# Fitting a nanobody to a DUF4258 domain

How can one protein surface suit both a cluster of charges and a patch of greasy side chains? The target, a DUF4258 domain-containing protein from the Parcubacteria group, poses this problem by placing charged helical residues beside largely hydrophobic strands. The binder is a nanobody of 122 residues. Every structure and binding effect described here is computed, and none is measured.

Target sequence: MIIFTNHALKRMRERKVSRAQVLETIKNPEIEIVEDGNIKLARRGFAGKSLEVAIENGGNKTIVITLYWL

Starting binder sequence: QVQLVESGGGSVQPGESLRLSCQASGRGFRIIEMAWYRQAPGKQRELVARIMITGHTEYGDSAWGRFTISRDNTRNTVYLQMTSLNVEDTAVYYCNGYAFKRGPYAEDYNYWGRGTQVTVSS

Modelled complex:
């Protein structure tokens, strides 16, 4: 179950990131980086740009914290 | 729970530089994103620059390559190096932090500092 924070939804609008791009990045990341704690950065390319999505996994939930183009 | 304290503002002449600092303090939160915004009299608050925990940056139109945001994670401090200042840069500069609290609910909080005045005049 994937949950978007209000912050993540705001950044998606501002940065023109679709829900499909976020979900594909989480589901099929090309690169994952573990930050401190349970926060992970998932990275995947789309048409010459890379999307990075910050998530936290908690049991049966994945929380989308933020995202940005690299 | 999180406090943001700005410093480094002041009065300068056109063409001069200033470095703003913002120190974040608090427990139980992870600060994922920090930013500088500014507000000139009679204008809406606008983004100047953002920096993520990984060092990734974004700049608002007002920066125009003259401003550099940086972050010292060991001190929980964000900096804004401003160069080639002009009168249009006169504003109150606010530090903003996005904090994520770990837990069963996706709790996120934005914090704002009180602001620091930057005045550019001859």

Numbering runs sequentially along each chain and follows no antibody scheme. The binder's three recognition loops are CDR1, CDR2 and CDR3. Every substitution is in the binder, and each variant is built on and compared with the current lead, initially the starting design.

## Tyrosine 98 to phenylalanine

Problem: What consequence does changing tyrosine 98 to phenylalanine have for predicted binding?

Solution: Essentially none. In CDR3, Tyr98 rests against target His7. Phe98 keeps that contact and reaches target Ile65, while binder Arg102 loses its salt bridge to target Glu56. The tyrosine hydroxyl appears dispensable, and the lead stands.

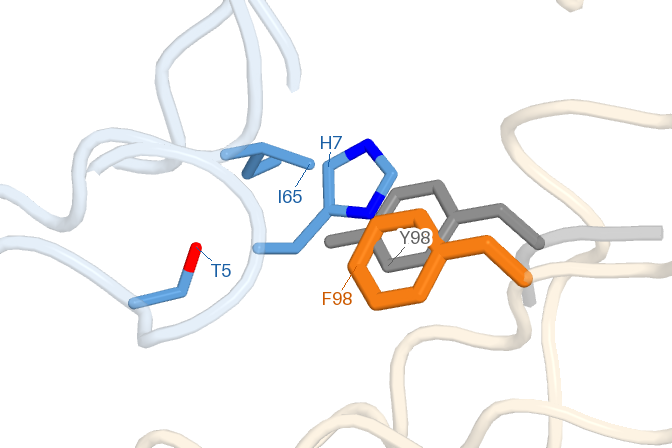
Tyrosine 98 to phenylalanine near target Thr5, His7 and Ile65, with the old side chain gray, the new one orange and target residues blue. Here and below, any dashes link polar atoms that lie close in one sampled model; the text follows the consensus of the predictions, so the two can differ.

## Arginine 50 to valine

Problem: If arginine 50 became valine, would the substitution be worth keeping?

Solution: Not especially; predicted binding barely changes. Arg50 in CDR2 pairs with target Glu14 but lies near the like charges of target Arg11 and Arg15. Valine only grazes those arginines. Losing an attraction and a repulsion together may roughly cancel, and the lead keeps Arg50.

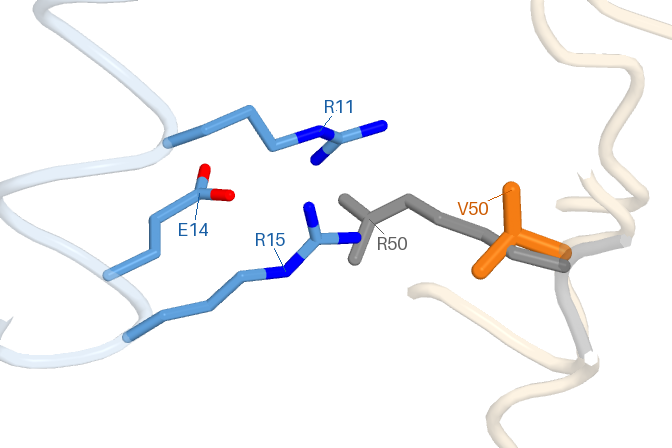
Arginine 50 to valine, with target Arg11, Glu14 and Arg15.

## Tyrosine 98 to tryptophan and aspartate 108 to asparagine

Problem: With tyrosine 98 changed to tryptophan and aspartate 108 to asparagine, is the variant predicted to bind less or more avidly than the current lead?

Solution: About equally avidly. Both CDR3 positions still lie against target His7. Asp108 hydrogen-bonds to the backbone of that histidine, whereas Asn108 bonds to the backbone of target Ile65. The pair largely exchanges similar contacts and is not carried forward.

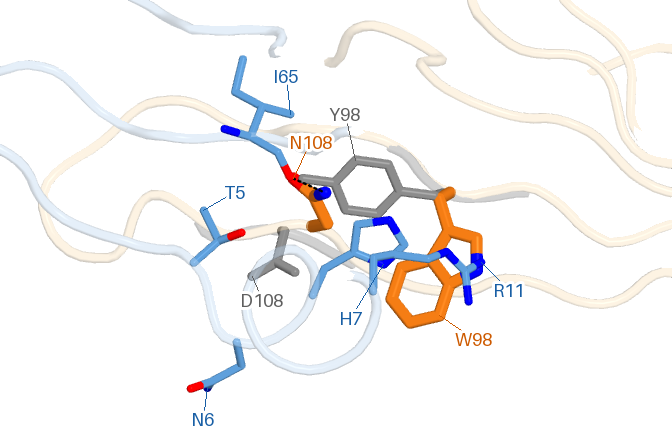
Tyrosine 98 to tryptophan and aspartate 108 to asparagine, with target Thr5, Asn6, His7, Arg11 and Ile65.

## Arginine 102 to asparagine and glycine 103 to asparagine

Problem: How does changing both arginine 102 and glycine 103 to asparagine affect predicted binding?

Solution: It stays about the same. Arg102 forms a salt bridge with target Glu56, which Asn102 scarcely reaches, and position 103 has no lasting contact either way. Nearby in CDR3, Pro104 replaces Ala106 against target Ile63, and Tyr105 meets target Ile3. These contacts may offset the lost bridge. The lead is unchanged.

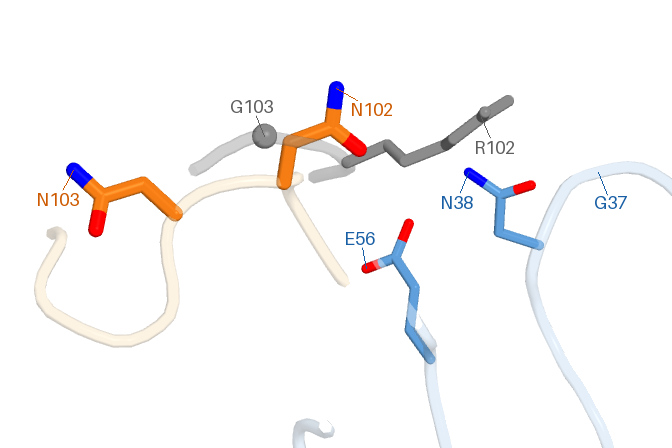
Arginine 102 and glycine 103 to asparagine, with target Gly37, Asn38 and Glu56.

## Tyrosine 98 to aspartate

Problem: Would changing tyrosine 98 to aspartate be worthwhile for binding?

Solution: Yes, predicted binding improves. Where tyrosine simply leans on target His7, Asp98 also hydrogen-bonds to it and forms a salt bridge with target Arg11. A carboxylate seems to answer this basic patch in a way the aromatic rings do not. Elsewhere, binder Arg30 trades a hydrogen bond to the backbone of target Asp36 for a salt bridge with target Glu56. This variant becomes the current lead.

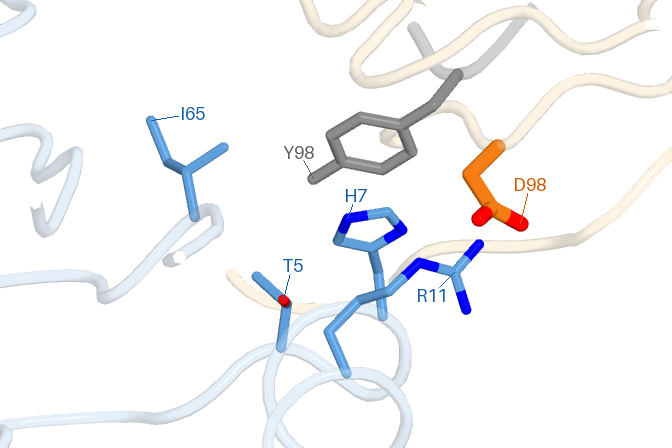
Tyrosine 98 to aspartate, with target Thr5, His7, Arg11 and Ile65.

## Histidine 56 to arginine and aspartate 98 to arginine

Problem: Does changing both histidine 56 and aspartate 98 to arginine give a less or more avid binder in the model?

Solution: A far less avid one, with a shifted pose. In CDR2, His56 lies against target Tyr68, whereas Arg56 only brushes target Leu70. Arg98 loses the hold on target His7 and Arg11. Repulsion from Arg11 is plausible, although the two substitutions cannot be separated here. Neither is kept.

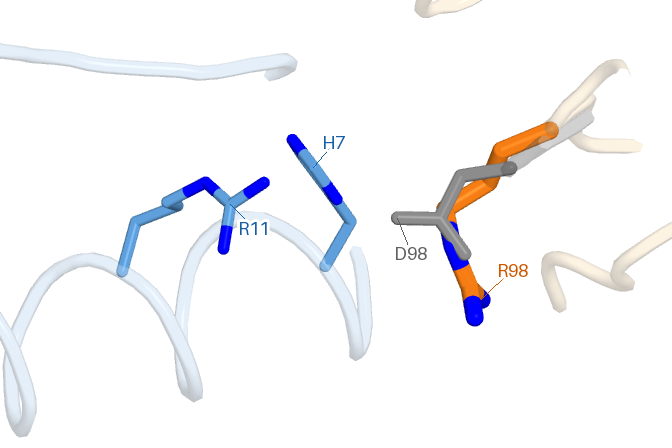
Aspartate 98 to arginine, with target His7 and Arg11.

## Glutamate 58 to tyrosine and aspartate 98 to serine

Problem: What follows for predicted binding when glutamate 58 becomes tyrosine and aspartate 98 becomes serine?

Solution: It becomes much weaker, and no reliable pose emerges, so the new contacts are unknown. In the lead, Glu58 of CDR2 pairs with target Arg15, and Asp98 with target Arg11. Removing both acids probably leaves these arginines poorly matched. The lead retains both.

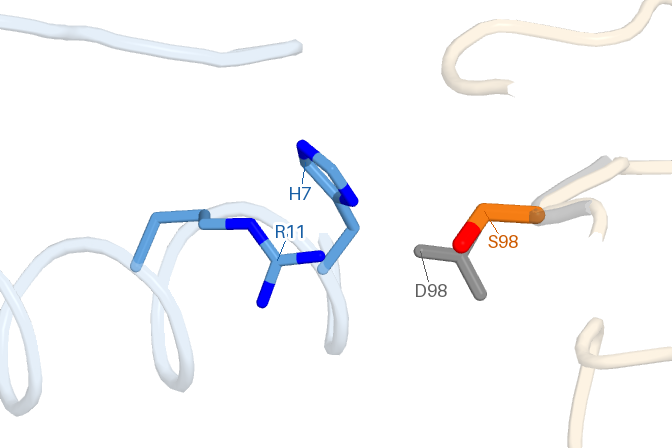
Aspartate 98 to serine, laid onto the earlier design's pose, with target His7 and Arg11.

## Arginine 50 to glutamate

Problem: If arginine 50 became glutamate, would that be worth keeping?

Solution: No, predicted binding declines. Glu50 turns the repulsion from target Arg11 and Arg15 into salt bridges, but the pairing with target Glu14 goes, and binder Asp98 loses its bridge to Arg11. Since neutral valine is tolerated in the starting design, the extra acid may be competing for partners already served. Arg50 stays.

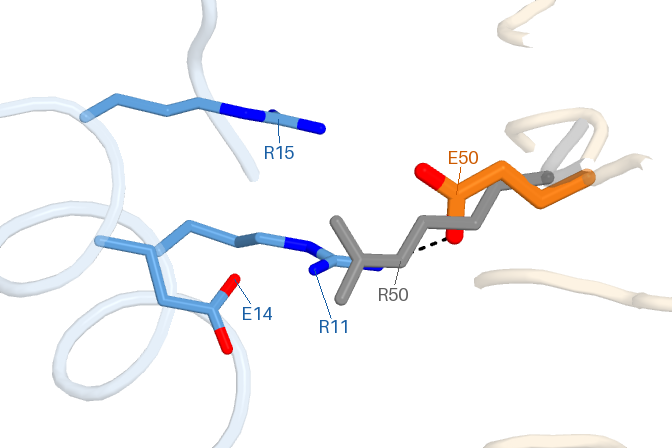
Arginine 50 to glutamate, with target Arg11, Glu14 and Arg15.

## Aspartate 108 to alanine

Problem: Is the aspartate 108 to alanine variant expected to bind less or more avidly than the current lead?

Solution: Less avidly. Asp108 nestles against target Thr5 and Asn6 and hydrogen-bonds to the backbone of Asn6 and His7, at the start of the helix. Alanine makes only glancing contact with His7. A side chain able to hydrogen-bond, as asparagine also can, seems useful here, and Asp108 remains.

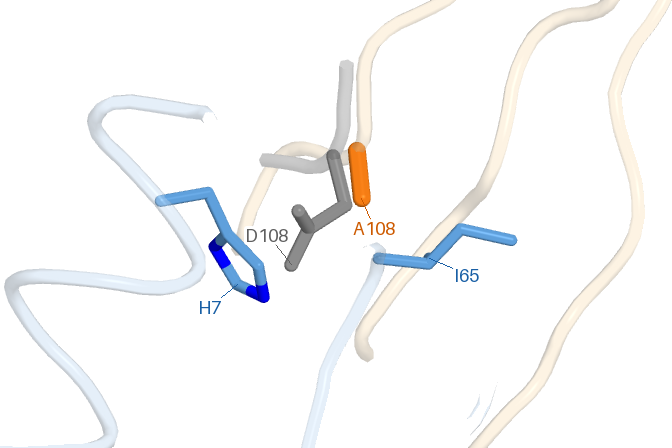
Aspartate 108 to alanine, with the old binder laid onto the new pose beside target His7 and Ile65.

## Arginine 30 to methionine and isoleucine 32 to tyrosine

Problem: What does changing arginine 30 to methionine and isoleucine 32 to tyrosine do to predicted binding?

Solution: It weakens it. In CDR1, Met30 touches target Ile39 but cannot reproduce the salt bridge to target Glu56. Tyr32 meets target His7 and Ile65, as isoleucine does. Either the lost charge or the bulkier ring could be responsible, and both substitutions are dropped.

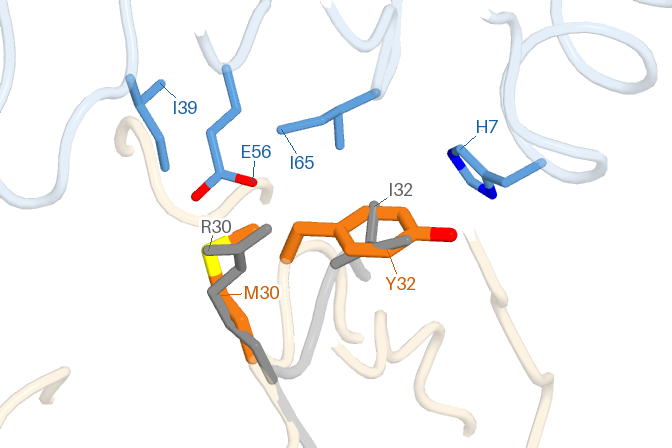
Arginine 30 to methionine and isoleucine 32 to tyrosine, with target His7, Ile39, Glu56 and Ile65.

## Histidine 56 to valine

Problem: Would changing histidine 56 to valine be worth adopting?

Solution: No, computed binding declines. Both residues touch target Tyr68, and binder Glu33 even gains a hydrogen bond to target His7, so the contacts do not explain the loss. Perhaps a flat ring fits the tyrosine better. His56 stays.

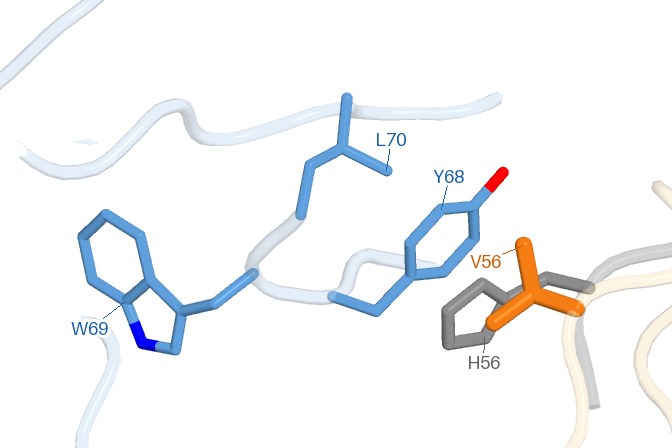
Histidine 56 to valine, with target Tyr68, Trp69 and Leu70.

## Isoleucine 53 to phenylalanine and alanine 106 to threonine

Problem: With isoleucine 53 changed to phenylalanine and alanine 106 to threonine, is predicted binding less or more avid?

Solution: Far more avid. In CDR2, Ile53 reaches only target Ile39, while Phe53 spreads across target Ile39, Ala54 and Ile65. In CDR3, position 106 moves from target Ile3 to Thr5. Fuller coverage of the hydrophobic strands is an appealing explanation, but neither substitution is tested alone. Both enter the new lead.

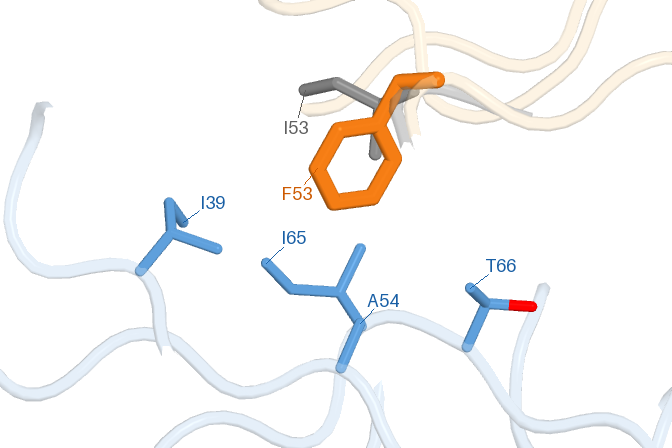
Isoleucine 53 to phenylalanine, with target Ile39, Ala54, Ile65 and Thr66.

## Phenylalanine 100 to leucine

Problem: What consequence does changing phenylalanine 100 to leucine have for predicted binding?

Solution: It becomes stronger. Phe100 in CDR3 presses against target Thr5 and Ile63, whereas leucine only skims target Thr5 and Glu56. Reduced contact does not account for the gain, though a smaller nonpolar side chain might let the loop settle more easily. Leu100 joins the lead.

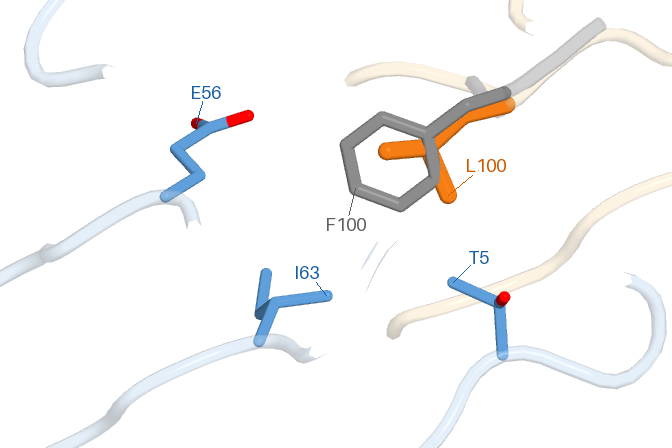
Phenylalanine 100 to leucine, with target Thr5, Glu56 and Ile63.

## Histidine 56 to arginine

Problem: If histidine 56 became arginine with no other change, would it be worth keeping?

Solution: No, predicted binding declines. Arg56 keeps the contact with target Tyr68, adds target Leu70 and hydrogen-bonds to the backbone of target Trp69. These additions leave the loss unexplained, although arginine, like valine, lacks a ring. The lead keeps His56.

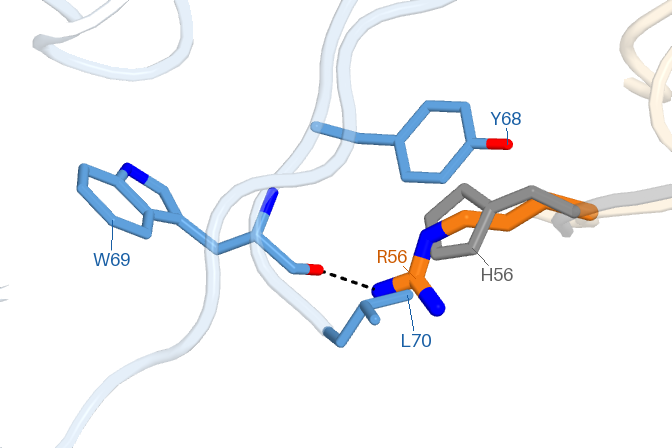
Histidine 56 to arginine, with target Tyr68, Trp69 and Leu70.

## Leucine 100 to histidine and proline 104 to valine

Problem: Does changing leucine 100 to histidine and proline 104 to valine give a less or more avid binder in the model?

Solution: A less avid one. Leu100 lightly touches target Thr5 and Glu56, and Pro104 target Lys61, but neither replacement holds a steady contact. Binder Asp108 also loses its contact with Thr5 and a hydrogen bond to the backbone of target Asn6. CDR3 may be sitting differently, and the pair is set aside.

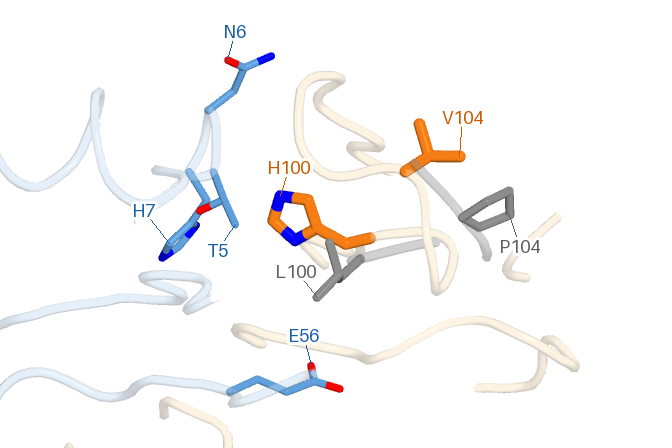
Leucine 100 to histidine and proline 104 to valine, with target Thr5, Asn6, His7 and Glu56.

## Arginine 30 to glycine and glutamate 33 to glutamine

Problem: How does predicted binding respond when arginine 30 becomes glycine and glutamate 33 becomes glutamine?

Solution: It becomes much weaker, and the variant cannot be placed with confidence. In the lead's CDR1, Arg30 touches target Ile39 and pairs with Glu56, while Glu33 touches target His7 and pairs with Arg11. Neither replacement can form a salt bridge, which may explain the decline without showing which matters more. Neither is adopted.

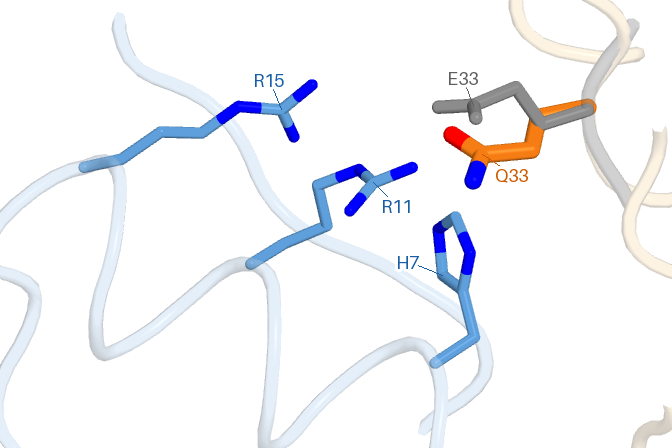
Glutamate 33 to glutamine, laid onto the earlier design's pose, with target His7, Arg11 and Arg15.

## Isoleucine 32 to leucine

Problem: Would changing isoleucine 32 to leucine be worthwhile?

Solution: No, expected binding declines. Both isomers contact target His7 and Ile65, though binder Thr106 loses touch with target Ile63. The contacts offer little explanation; isoleucine's branching close to the backbone may simply fit better. Ile32 remains.

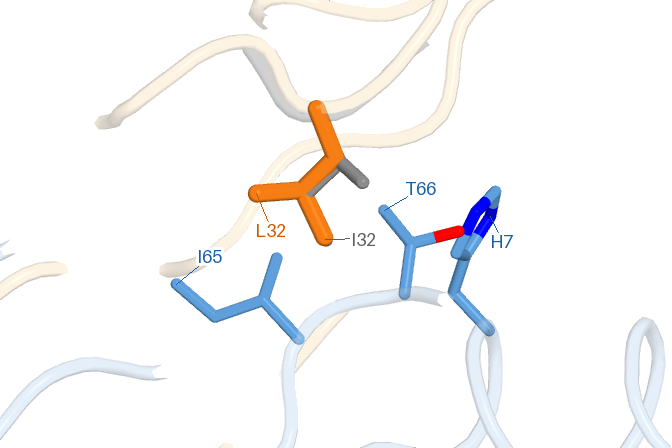
Isoleucine 32 to leucine, with target His7, Ile65 and Thr66.

## Methionine 52 to alanine and lysine 101 to proline

Problem: With methionine 52 changed to alanine and lysine 101 to proline, is the variant predicted to bind less or more avidly than the current lead?

Solution: More avidly. Met52 in CDR2 lies against target Tyr68, which alanine hardly reaches, and position 101 has no lasting contact before or after. Binder Leu100 now settles on target Thr5, while Thr106 meets target Phe4 and forms a backbone-to-backbone hydrogen bond with target Asn6. Some contacts go, including the bridge from binder Arg30 to target Glu56. Proline may stiffen CDR3 helpfully, or alanine may relieve crowding. Both are carried forward.

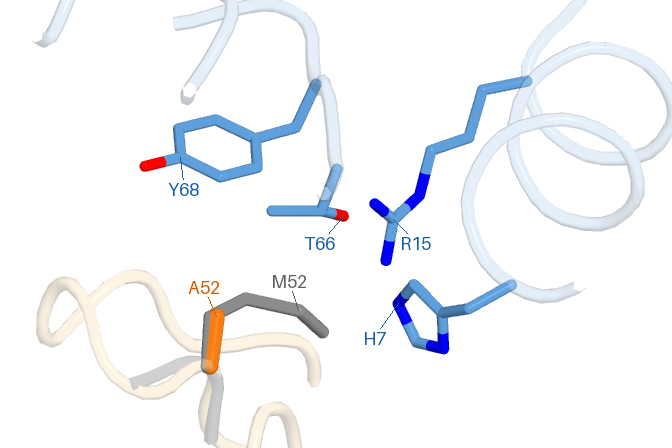
Methionine 52 to alanine, with target His7, Arg15, Thr66 and Tyr68.

## What this target wants from a binder

That variant is the best overall, with a confidently modelled interface and far better predicted binding than the start. It carries Ala52, Phe53, Asp98, Leu100, Pro101 and Thr106.

Final binder sequence: QVQLVESGGGSVQPGESLRLSCQASGRGFRIIEMAWYRQAPGKQRELVARIAFTGHTEYGDSAWGRFTISRDNTRNTVYLQMTSLNVEDTAVYYCNGDALPRGPYTEDYNYWGRGTQVTVSS

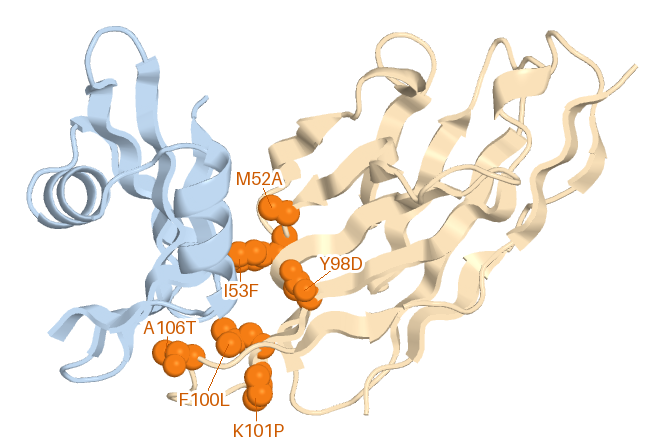
The final complex, with the target pale blue, the binder pale orange and side chains that differ from the start as orange spheres.

At the helix, the predictions favor well-placed acids: binder Glu33 and Asp98 toward target His7 and Arg11, and binder Glu58 toward target Arg15. They also favor a hydrogen-bonding side chain such as binder Asp108 beside the backbone of target Asn6 and His7.

On the strands, they favor binder Phe53 over target Ile39, Ala54 and Ile65, with binder Ile32 also against Ile65. Binder His56 and the hydrogen-bonding Thr54 serve target Tyr68, while binder Leu100 and Thr106 lie along target residues 3 to 6. Phe53 with Thr106, and Ala52 with Pro101, are supported only as pairs.

The predictions discourage stripping away the acids, adding glutamate at binder position 50, or replacing His56 with valine or arginine. Even exchanging Ile32 for its isomer leucine carries a predicted cost, and extra contacts alone are an unreliable guide to which variant the predictions favor.